# Variants of a minibinder against a bacterial Fido domain-containing protein

Target, a bacterial Fido domain-containing protein: MLISGAGHIPPPAERVLEKMEAFFRWYGAARGALHPVEFAARVHADFVNIHPFKDGNGRTARLIMNFELMRAGFPTVIVPVDARPDYYRNLDIAATQGDYLPFVMQIAELAQKSFAPYWALLGE

Starting binder: QLPNEDGLPWTEQAPKTFANHEKRLLKTKPYMSKDLFKLEMDHHDEIREEMKVLAKIDDAIDDALNNY

Co-folded model of the target and the binder:
């Protein structure tokens, strides 16, 4: 499998548009059908893989993912520096192997950690 | 949903979503350090401002395609 996203061959402009149209059709159908964390993570993974912008695709994908988490009543996710290697690896697995589970699980774990101050206060 | 016809799938829901999340952050504020609350609120505000730009995704897609 090749590395996903921008590899060393940029996709043709018409192909990016076609992929974005398919992405939004999937988006509308899947919202409400998938578990919200899985949905948000897959939105992120597919957006960054299509790579529609010259720059800022990862930032944009994280923003859209966090919006969908908020919409579903979940905490937002910030990927800390020490989690970045797994984050990139898991996105690559999603893009090259179609296996979203490692990325979904990472996002779920990070969302759970956003509750950690809450748990600490209640447990102490 | 094609971007140039109905906009993005999140544009109509954005104000309610941000308002509800802000209420949740305020409810959890007593259980957060001051630094953590500021981080979470800043993150919420950043997302809100950036989503205003994404409401014009048709233009962003066109820009990406023209620069590809």
């Amino acid at each position: 499998m090749l590395i996903s996203g921008a590899g060393h061959i940029p996709p043709p402009a018409e192909r990016v548009l076609e992929k974005m149209e398919a992405f939004f059709r999937w988006y509308g159908a899947a919202r409400g059908a998938l578990h919200p964390v899985e949905f948000a993570a897959r939105v992120h993974a597919d957006f960054v893989n299509i790579h529609p912008f010259k720059d800022g695709n990862g930032r944009t994908a994280r923003l859209i993912m966090n919006f969908e988490l908020m919409r579903a009543g979940f905490p937002t996710v910030i990927v800390p520096v020490d989690a970045r290697p797994d984050y990139y690896r898991n996105l690559d697995i999603a893009a090259t192997q179609g296996d979203y589970l490692p990325f979904v699980m990472q996002i779920a774990e990070l969302a759970q950690k956003s509750f950690a101050p809450y748990w600490a206060l209640l447990g102490e | 949903q094609l971007p140039n016809e109905d906009g993005l799938p999140w544009t109509e829901q954005a104000p309610k979503t941000f308002a509800n999340h802000e209420k949740r952050l305020l409810k959890t504020k007593p259980y957060m350090s001051k630094d953590l609350f500021k981080l979470e609120m800043d993150h919420h505000d950043e997302i809100r401002e950036e989503m205003k730009v994404l409401a014009k995704i048709d233009d962003a897609i066109d820009d990406a395609l023209n620069n590809y």

Every structure and binding outcome described here was predicted by computer, and none was measured.

## Helix 1 and the first half of helix 2

The first candidate, Y31P, replaced a helix 1 tyrosine that lay against target Tyr118 and Leu121. It ranked lower than the starting design, and the model could not place it reliably. Proline lacks both the aromatic ring and a backbone amide hydrogen, and may have distorted the helix.

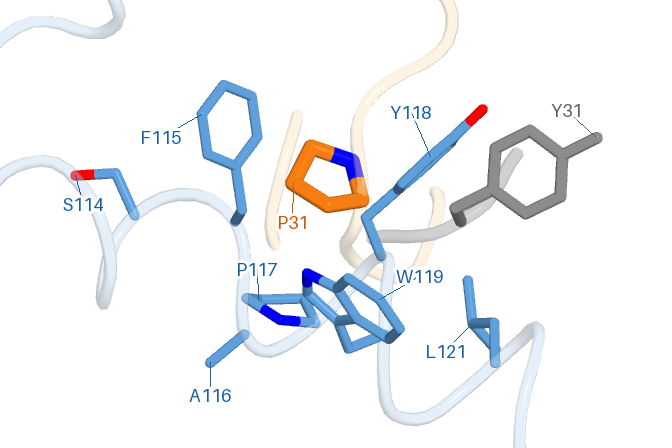
Y31P overlaid on the earlier pose, with the old side chain in gray, the new one in orange, and target residues including Tyr118 and Leu121 in blue. Only one of the repeated predictions is pictured each time, with dashes for its possible hydrogen bonds; the text counts only contacts that most of the models share.

Q13W enlarged a helix 1 glutamine that only grazed target Phe67 and Arg71. This candidate came out behind the starting design in the prediction. No dependable binding arrangement emerged, perhaps because the bulky indole did not fit at this edge.

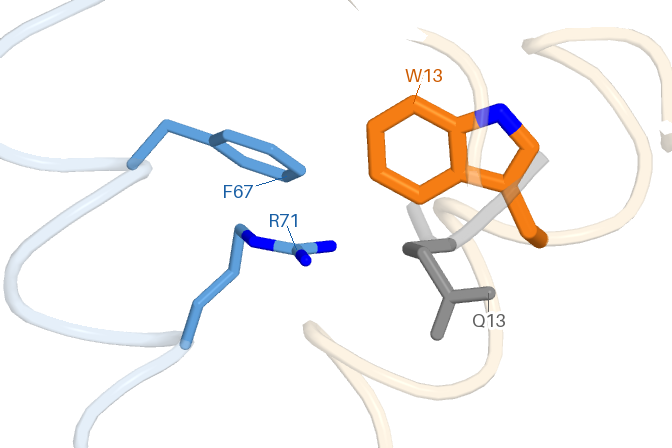
Q13W beside target Phe67 and Arg71.

In helix 2, I47E put a carboxylate in place of an isoleucine touching target Leu63, Asn66 and Met70. It ranked higher and became the running best. Glu47 still met Leu63 and Asn66 and now hydrogen-bonded to the latter, suggesting that the site suited a polar group. Elsewhere, binder Gln13 gained a hydrogen bond to target Arg71, while binder Glu40 and His43 lost theirs to target Thr76.

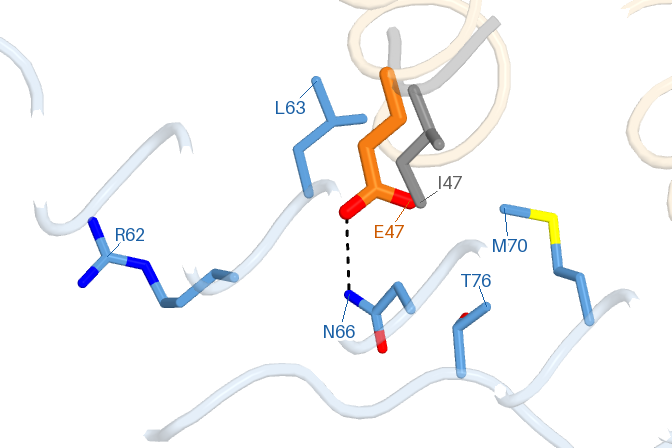
I47E among target Arg62, Leu63, Asn66, Met70 and Thr76.

E40S shortened a helix 2 glutamate that by then only brushed target Thr76 and Ile78. The mutation was predicted to diminish binding sharply. The binder had no reliable placement, an effect that such light contacts did not explain.

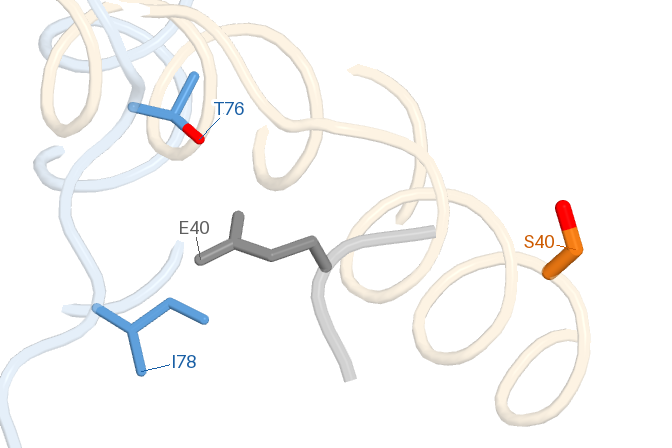
E40S overlaid on the earlier pose, near target Thr76 and Ile78.

## The helical faces opposite target Phe24, Arg59 and Phe67

D58F changed a helix 2 aspartate that had no consistent contact with the target. The candidate came out far ahead in the prediction and was carried forward. Phe58 nestled against target Phe24, Phe47 and Ile64, probably covering a hydrophobic patch that a charged group could not use. Other contacts shifted: binder Leu8 and Trp10 left target Phe24, and binder Pro3 reached target Tyr27 and Arg31.

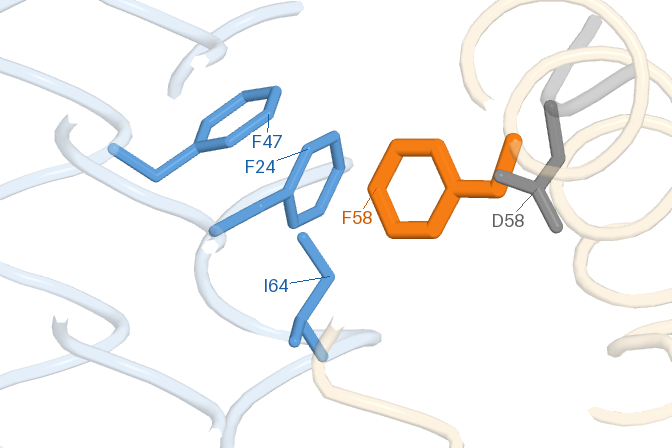
D58F with target Phe24, Phe47 and Ile64.

The next candidate combined T17V, E50D and Y68Q. Binder Thr17 had rested on target Phe67, Met70 and Arg71, Glu50 had formed a salt bridge with target Arg59, and the terminal Tyr68 had no lasting partner. The combination ranked higher and became the running best. Val17 kept the same neighbours, Asp50 kept the salt bridge, and Gln68 skimmed target Glu21. Valine may have suited its largely nonpolar surroundings better, but no mutation was tested alone.

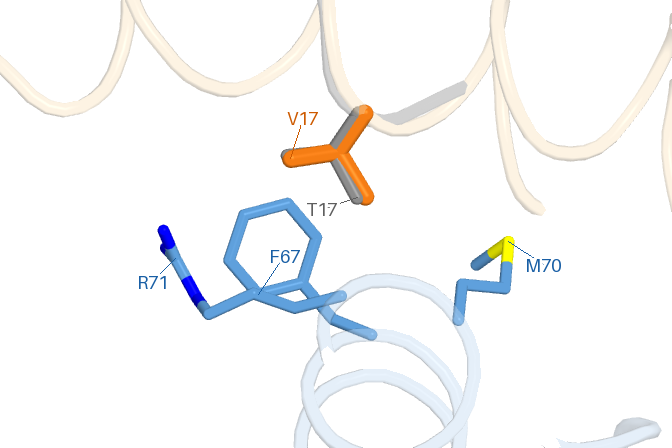
T17V facing target Phe67, Met70 and Arg71.

## The N-terminal loop and the region where the helices join

Q1S altered the binder's first residue, which made no persistent target contact. The ranking hardly moved, and the running best was retained. Serine likewise stayed clear of the target.

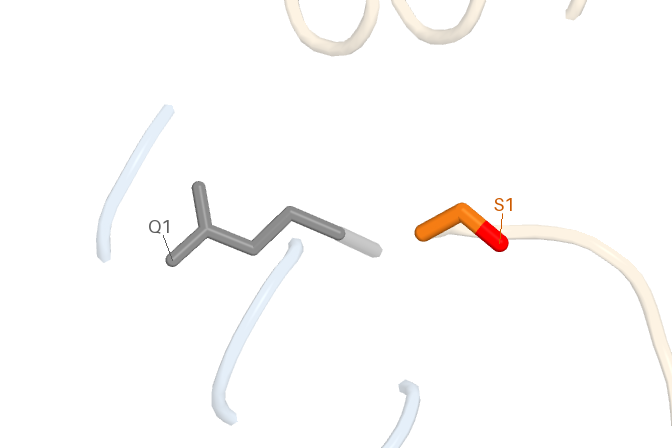
Q1S, with the earlier binder overlaid on the new pose and no target residue close enough to draw.

L2F placed an aromatic ring at the next loop position, where leucine had no regular partner. By the model, binding was about equally likely, and the mutation was not kept. Phe2 did reach target Phe24, but a contact from a presumably mobile terminus may have been worth little.

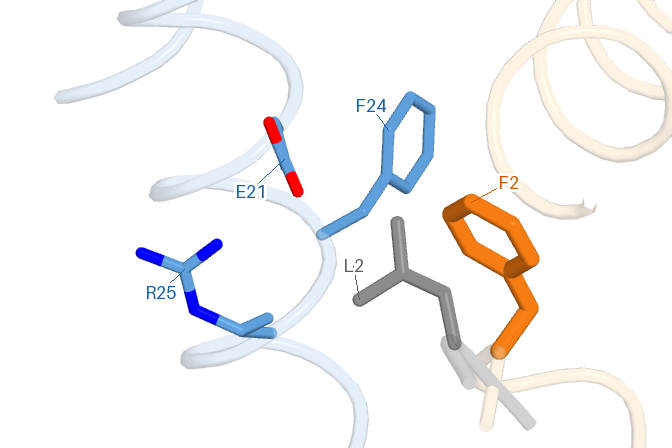
L2F near target Glu21, Phe24 and Arg25.

M32E, E40F and D50L were introduced together. Met32, in the loop between the binder's helices, had touched target Pro117; Glu40 had lightly met target Thr76 and Ile78; and Asp50 had paired with target Arg59. The candidate ranked far lower, with no trustworthy model of the complex. Charging a nonpolar contact, replacing Glu40 or removing the salt bridge could each have contributed.

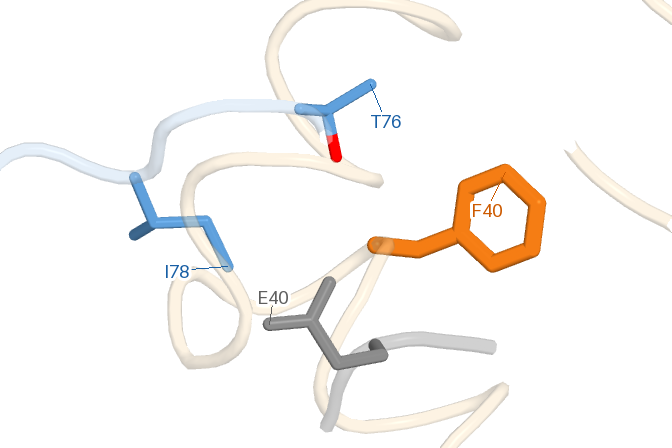
E40F overlaid on the earlier pose, beside target Thr76 and Ile78.

E5L and T28A replaced a loop glutamate that formed salt bridges with target Arg31 and Arg71, and a helix 1 threonine lying against target Pro117 and Tyr118. The pair was predicted to boost binding and joined the running best. Leu5 leaned on target Arg71, while Ala28 just reached target Leu122. Binder Asp6 took over the salt bridge to Arg71, and binder Arg24 moved its hydrogen bond from the backbone of target Met70 to that of Gly73. These adjustments may have helped, although neither mutation could be credited separately.

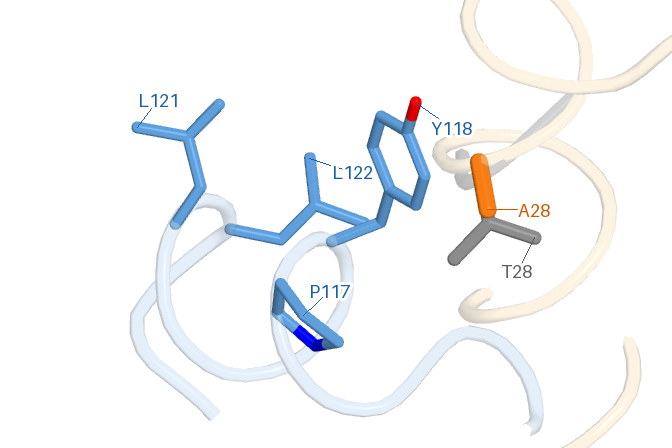
T28A with target Pro117, Tyr118, Leu121 and Leu122.

## Contacts around the target's Gly73–Ile78 loop and neighbouring helices

R24N shortened a helix 1 arginine that hydrogen-bonded to the backbone of target Gly73, lay against Trp119 and formed a salt bridge with Glu124. The candidate ranked about level with the running best and was not adopted. Asn24 kept only the Trp119 contact, and binder Tyr31 lost its backbone hydrogen bond to target Tyr118 and its contact with Leu121. The arginine's polar interactions apparently added little, as is common where water competes for them.

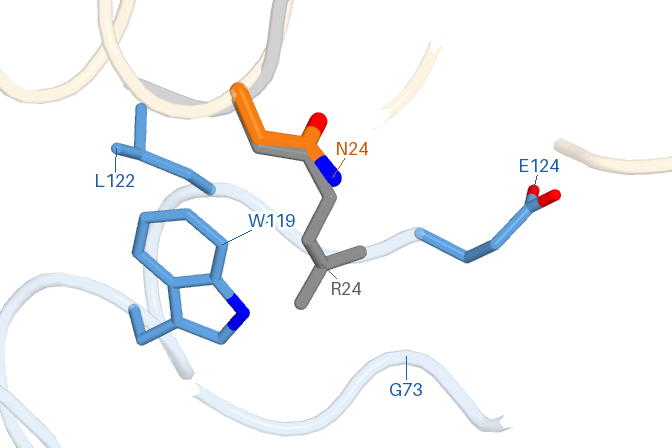
R24N among target Gly73, Trp119, Leu122 and Glu124.

L5V, F18I and L39F exchanged nonpolar side chains that touched target Arg71, Met70 and Ile78, respectively. By the model, this candidate was less likely to bind. Val5 and Ile18 scarcely reached their partners, whereas Phe39 stayed on Ile78. Binder Arg24 also lost its bonds to target Gly73 and Glu124. Looser packing by the smaller residues was a plausible cause, but the effects were not separated.

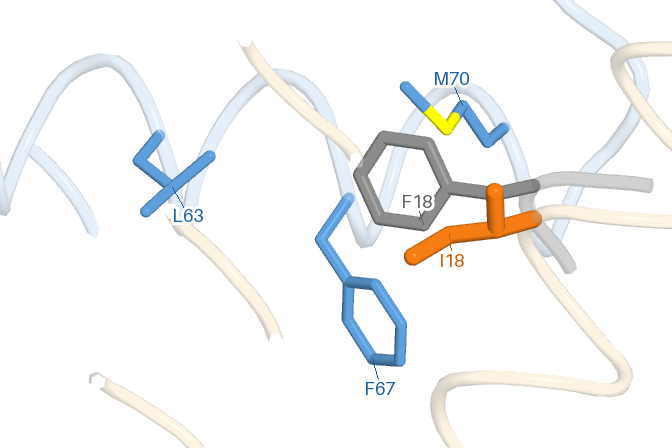
F18I beside target Leu63, Phe67 and Met70.

E40F was then paired with E47K. In the running best, Glu40 lay against target Phe115, while Glu47 touched target Leu63 and hydrogen-bonded to Asn66. The pair came out behind in the prediction. Phe40 contacted target Ile78 and Phe115, and Lys47 lost Asn66 and sat near the positive charge of target Arg59. Repulsion may explain the decline, though replacing Glu40 could also have mattered.

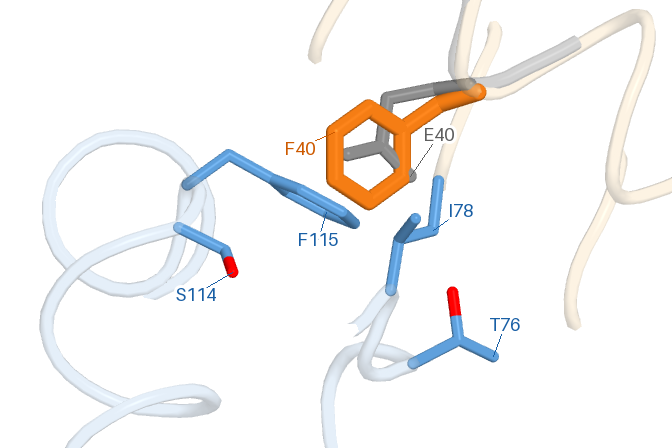
E40F with target Thr76, Ile78, Ser114 and Phe115.

Another candidate carried R24N, L54T and I61M. Binder Arg24 had engaged target Gly73, Trp119 and Glu124; in helix 2, Leu54 had sat among target Phe53, Thr60, Leu63 and Ile64, and Ile61 against target Phe24. Predicted binding was essentially unchanged, so the running best stood. Asn24 only grazed target Leu122, Thr54 retained Leu63, and Met61 retained Phe24. Binder Ile57 picked up target Phe53, possibly offsetting some of the lost packing.

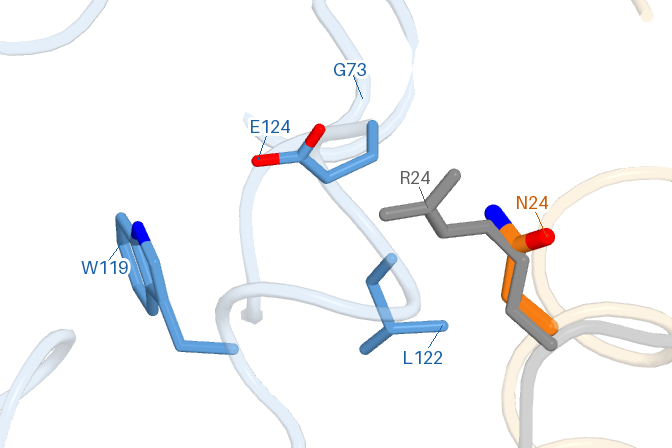
R24N in the combined candidate, near target Gly73, Trp119, Leu122 and Glu124.

R24M and E47Q removed the charges from the arginine paired with target Glu124 and the glutamate bonded to target Asn66. The candidate ranked about the same and was not carried forward. Met24 rested on target Gly73 and Tyr118, while binder Tyr31 lost its hold on Tyr118. Gln47 preserved the glutamate's contacts, including the hydrogen bond, suggesting that a negative charge was unnecessary there.

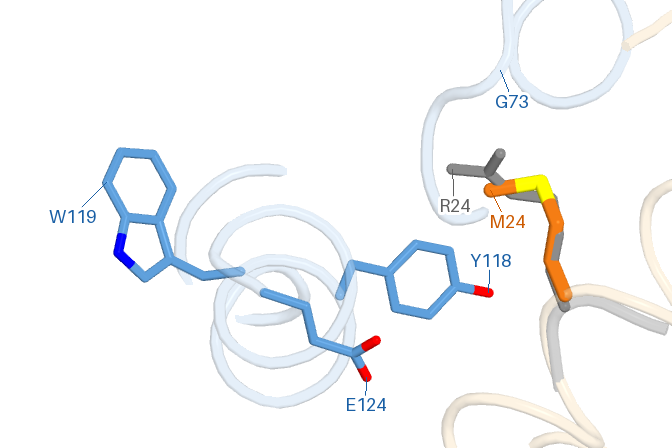
R24M with target Gly73, Tyr118, Trp119 and Glu124.

L39V trimmed a helix 2 leucine that lay on target Ile78. It came out roughly even in the prediction, leaving the running best in place. Val39 made only glancing contact with Ile78, so close packing at this position appeared dispensable.

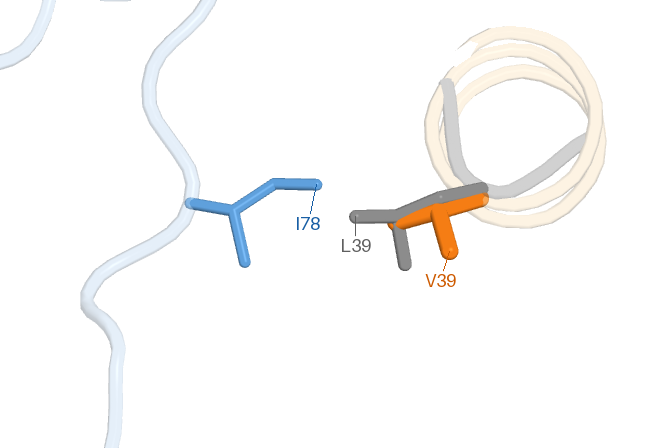
L39V next to target Ile78.

E47D shortened the binder glutamate that contacted target Leu63 and Asn66. The model found binding about as likely as before, and glutamate was retained. Asp47 touched Leu63 but no longer hydrogen-bonded to Asn66. The earlier advantage over isoleucine may therefore have reflected polarity more than that particular bond.

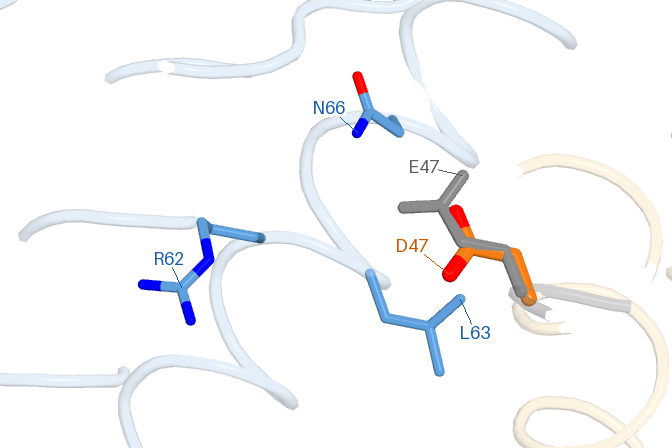
E47D beside target Arg62, Leu63 and Asn66.

L25N put a polar amide in place of a helix 1 leucine that rested against target Phe115. It ranked far below the running best, and no convincing bound arrangement was found. Asparagine probably removed an important hydrophobic contact, and its low helix propensity may also have unsettled the fold.

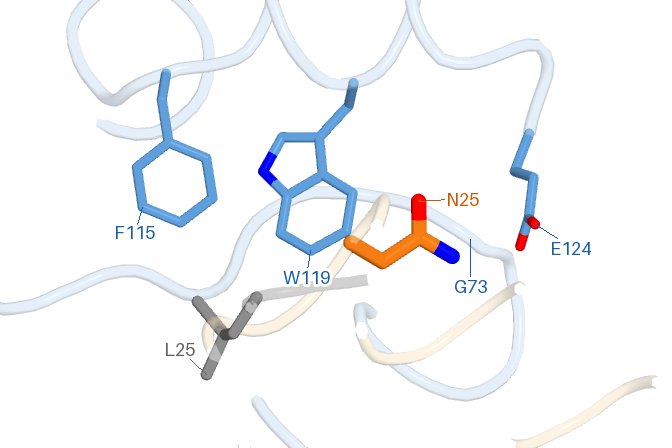
L25N overlaid on the earlier pose, with target Gly73, Phe115, Trp119 and Glu124.

## The whole interface

The best design overall carried E5L, T17V, T28A, I47E, E50D, D58F and Y68Q. It ranked far higher than the starting design, and its interface was predicted with confidence.

Final binder: QLPNLDGLPWTEQAPKVFANHEKRLLKAKPYMSKDLFKLEMDHHDEEREDMKVLAKIFDAIDDALNNQ

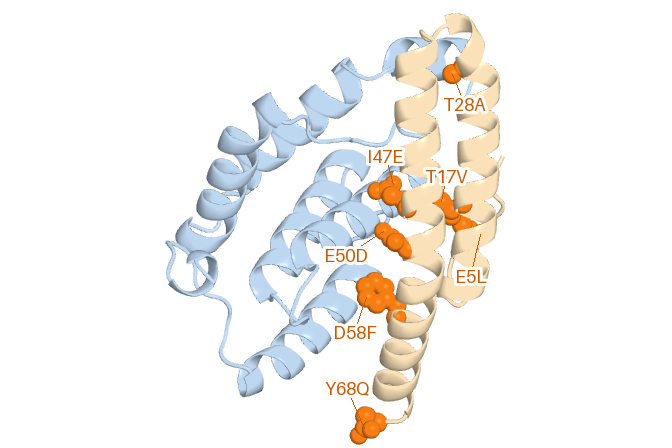
The final complex, with the target in pale blue, the binder in pale orange, and side chains that differ from the start as orange spheres.

The predictions favored hydrophobic side chains on both binder helices. The clearest cases were Phe58, facing target Phe24 and Ile64, and Leu25, facing target Phe115. Binder Trp10, Val17, Phe18 and Met51 covered the surface around target Phe67 and Met70, although their individual contributions were not isolated. Position 47 was best served by an acidic or neutral polar residue near target Asn66, while binder Glu46 and Asp50 complemented target Arg59. Glutamate remained the preferred residue at position 40, for unclear reasons.

Binder positions 1, 2, 24 and 39 tolerated change, as did 54 and 61 within one combination. The predictions disfavored proline at 31, tryptophan at 13 and especially serine at 40 or asparagine at 25. Less certainly, because the mutations came in groups, they also argued against placing a positive charge near target Arg59, removing the acid at binder position 50, or shrinking the binder side chains at 5 and 18.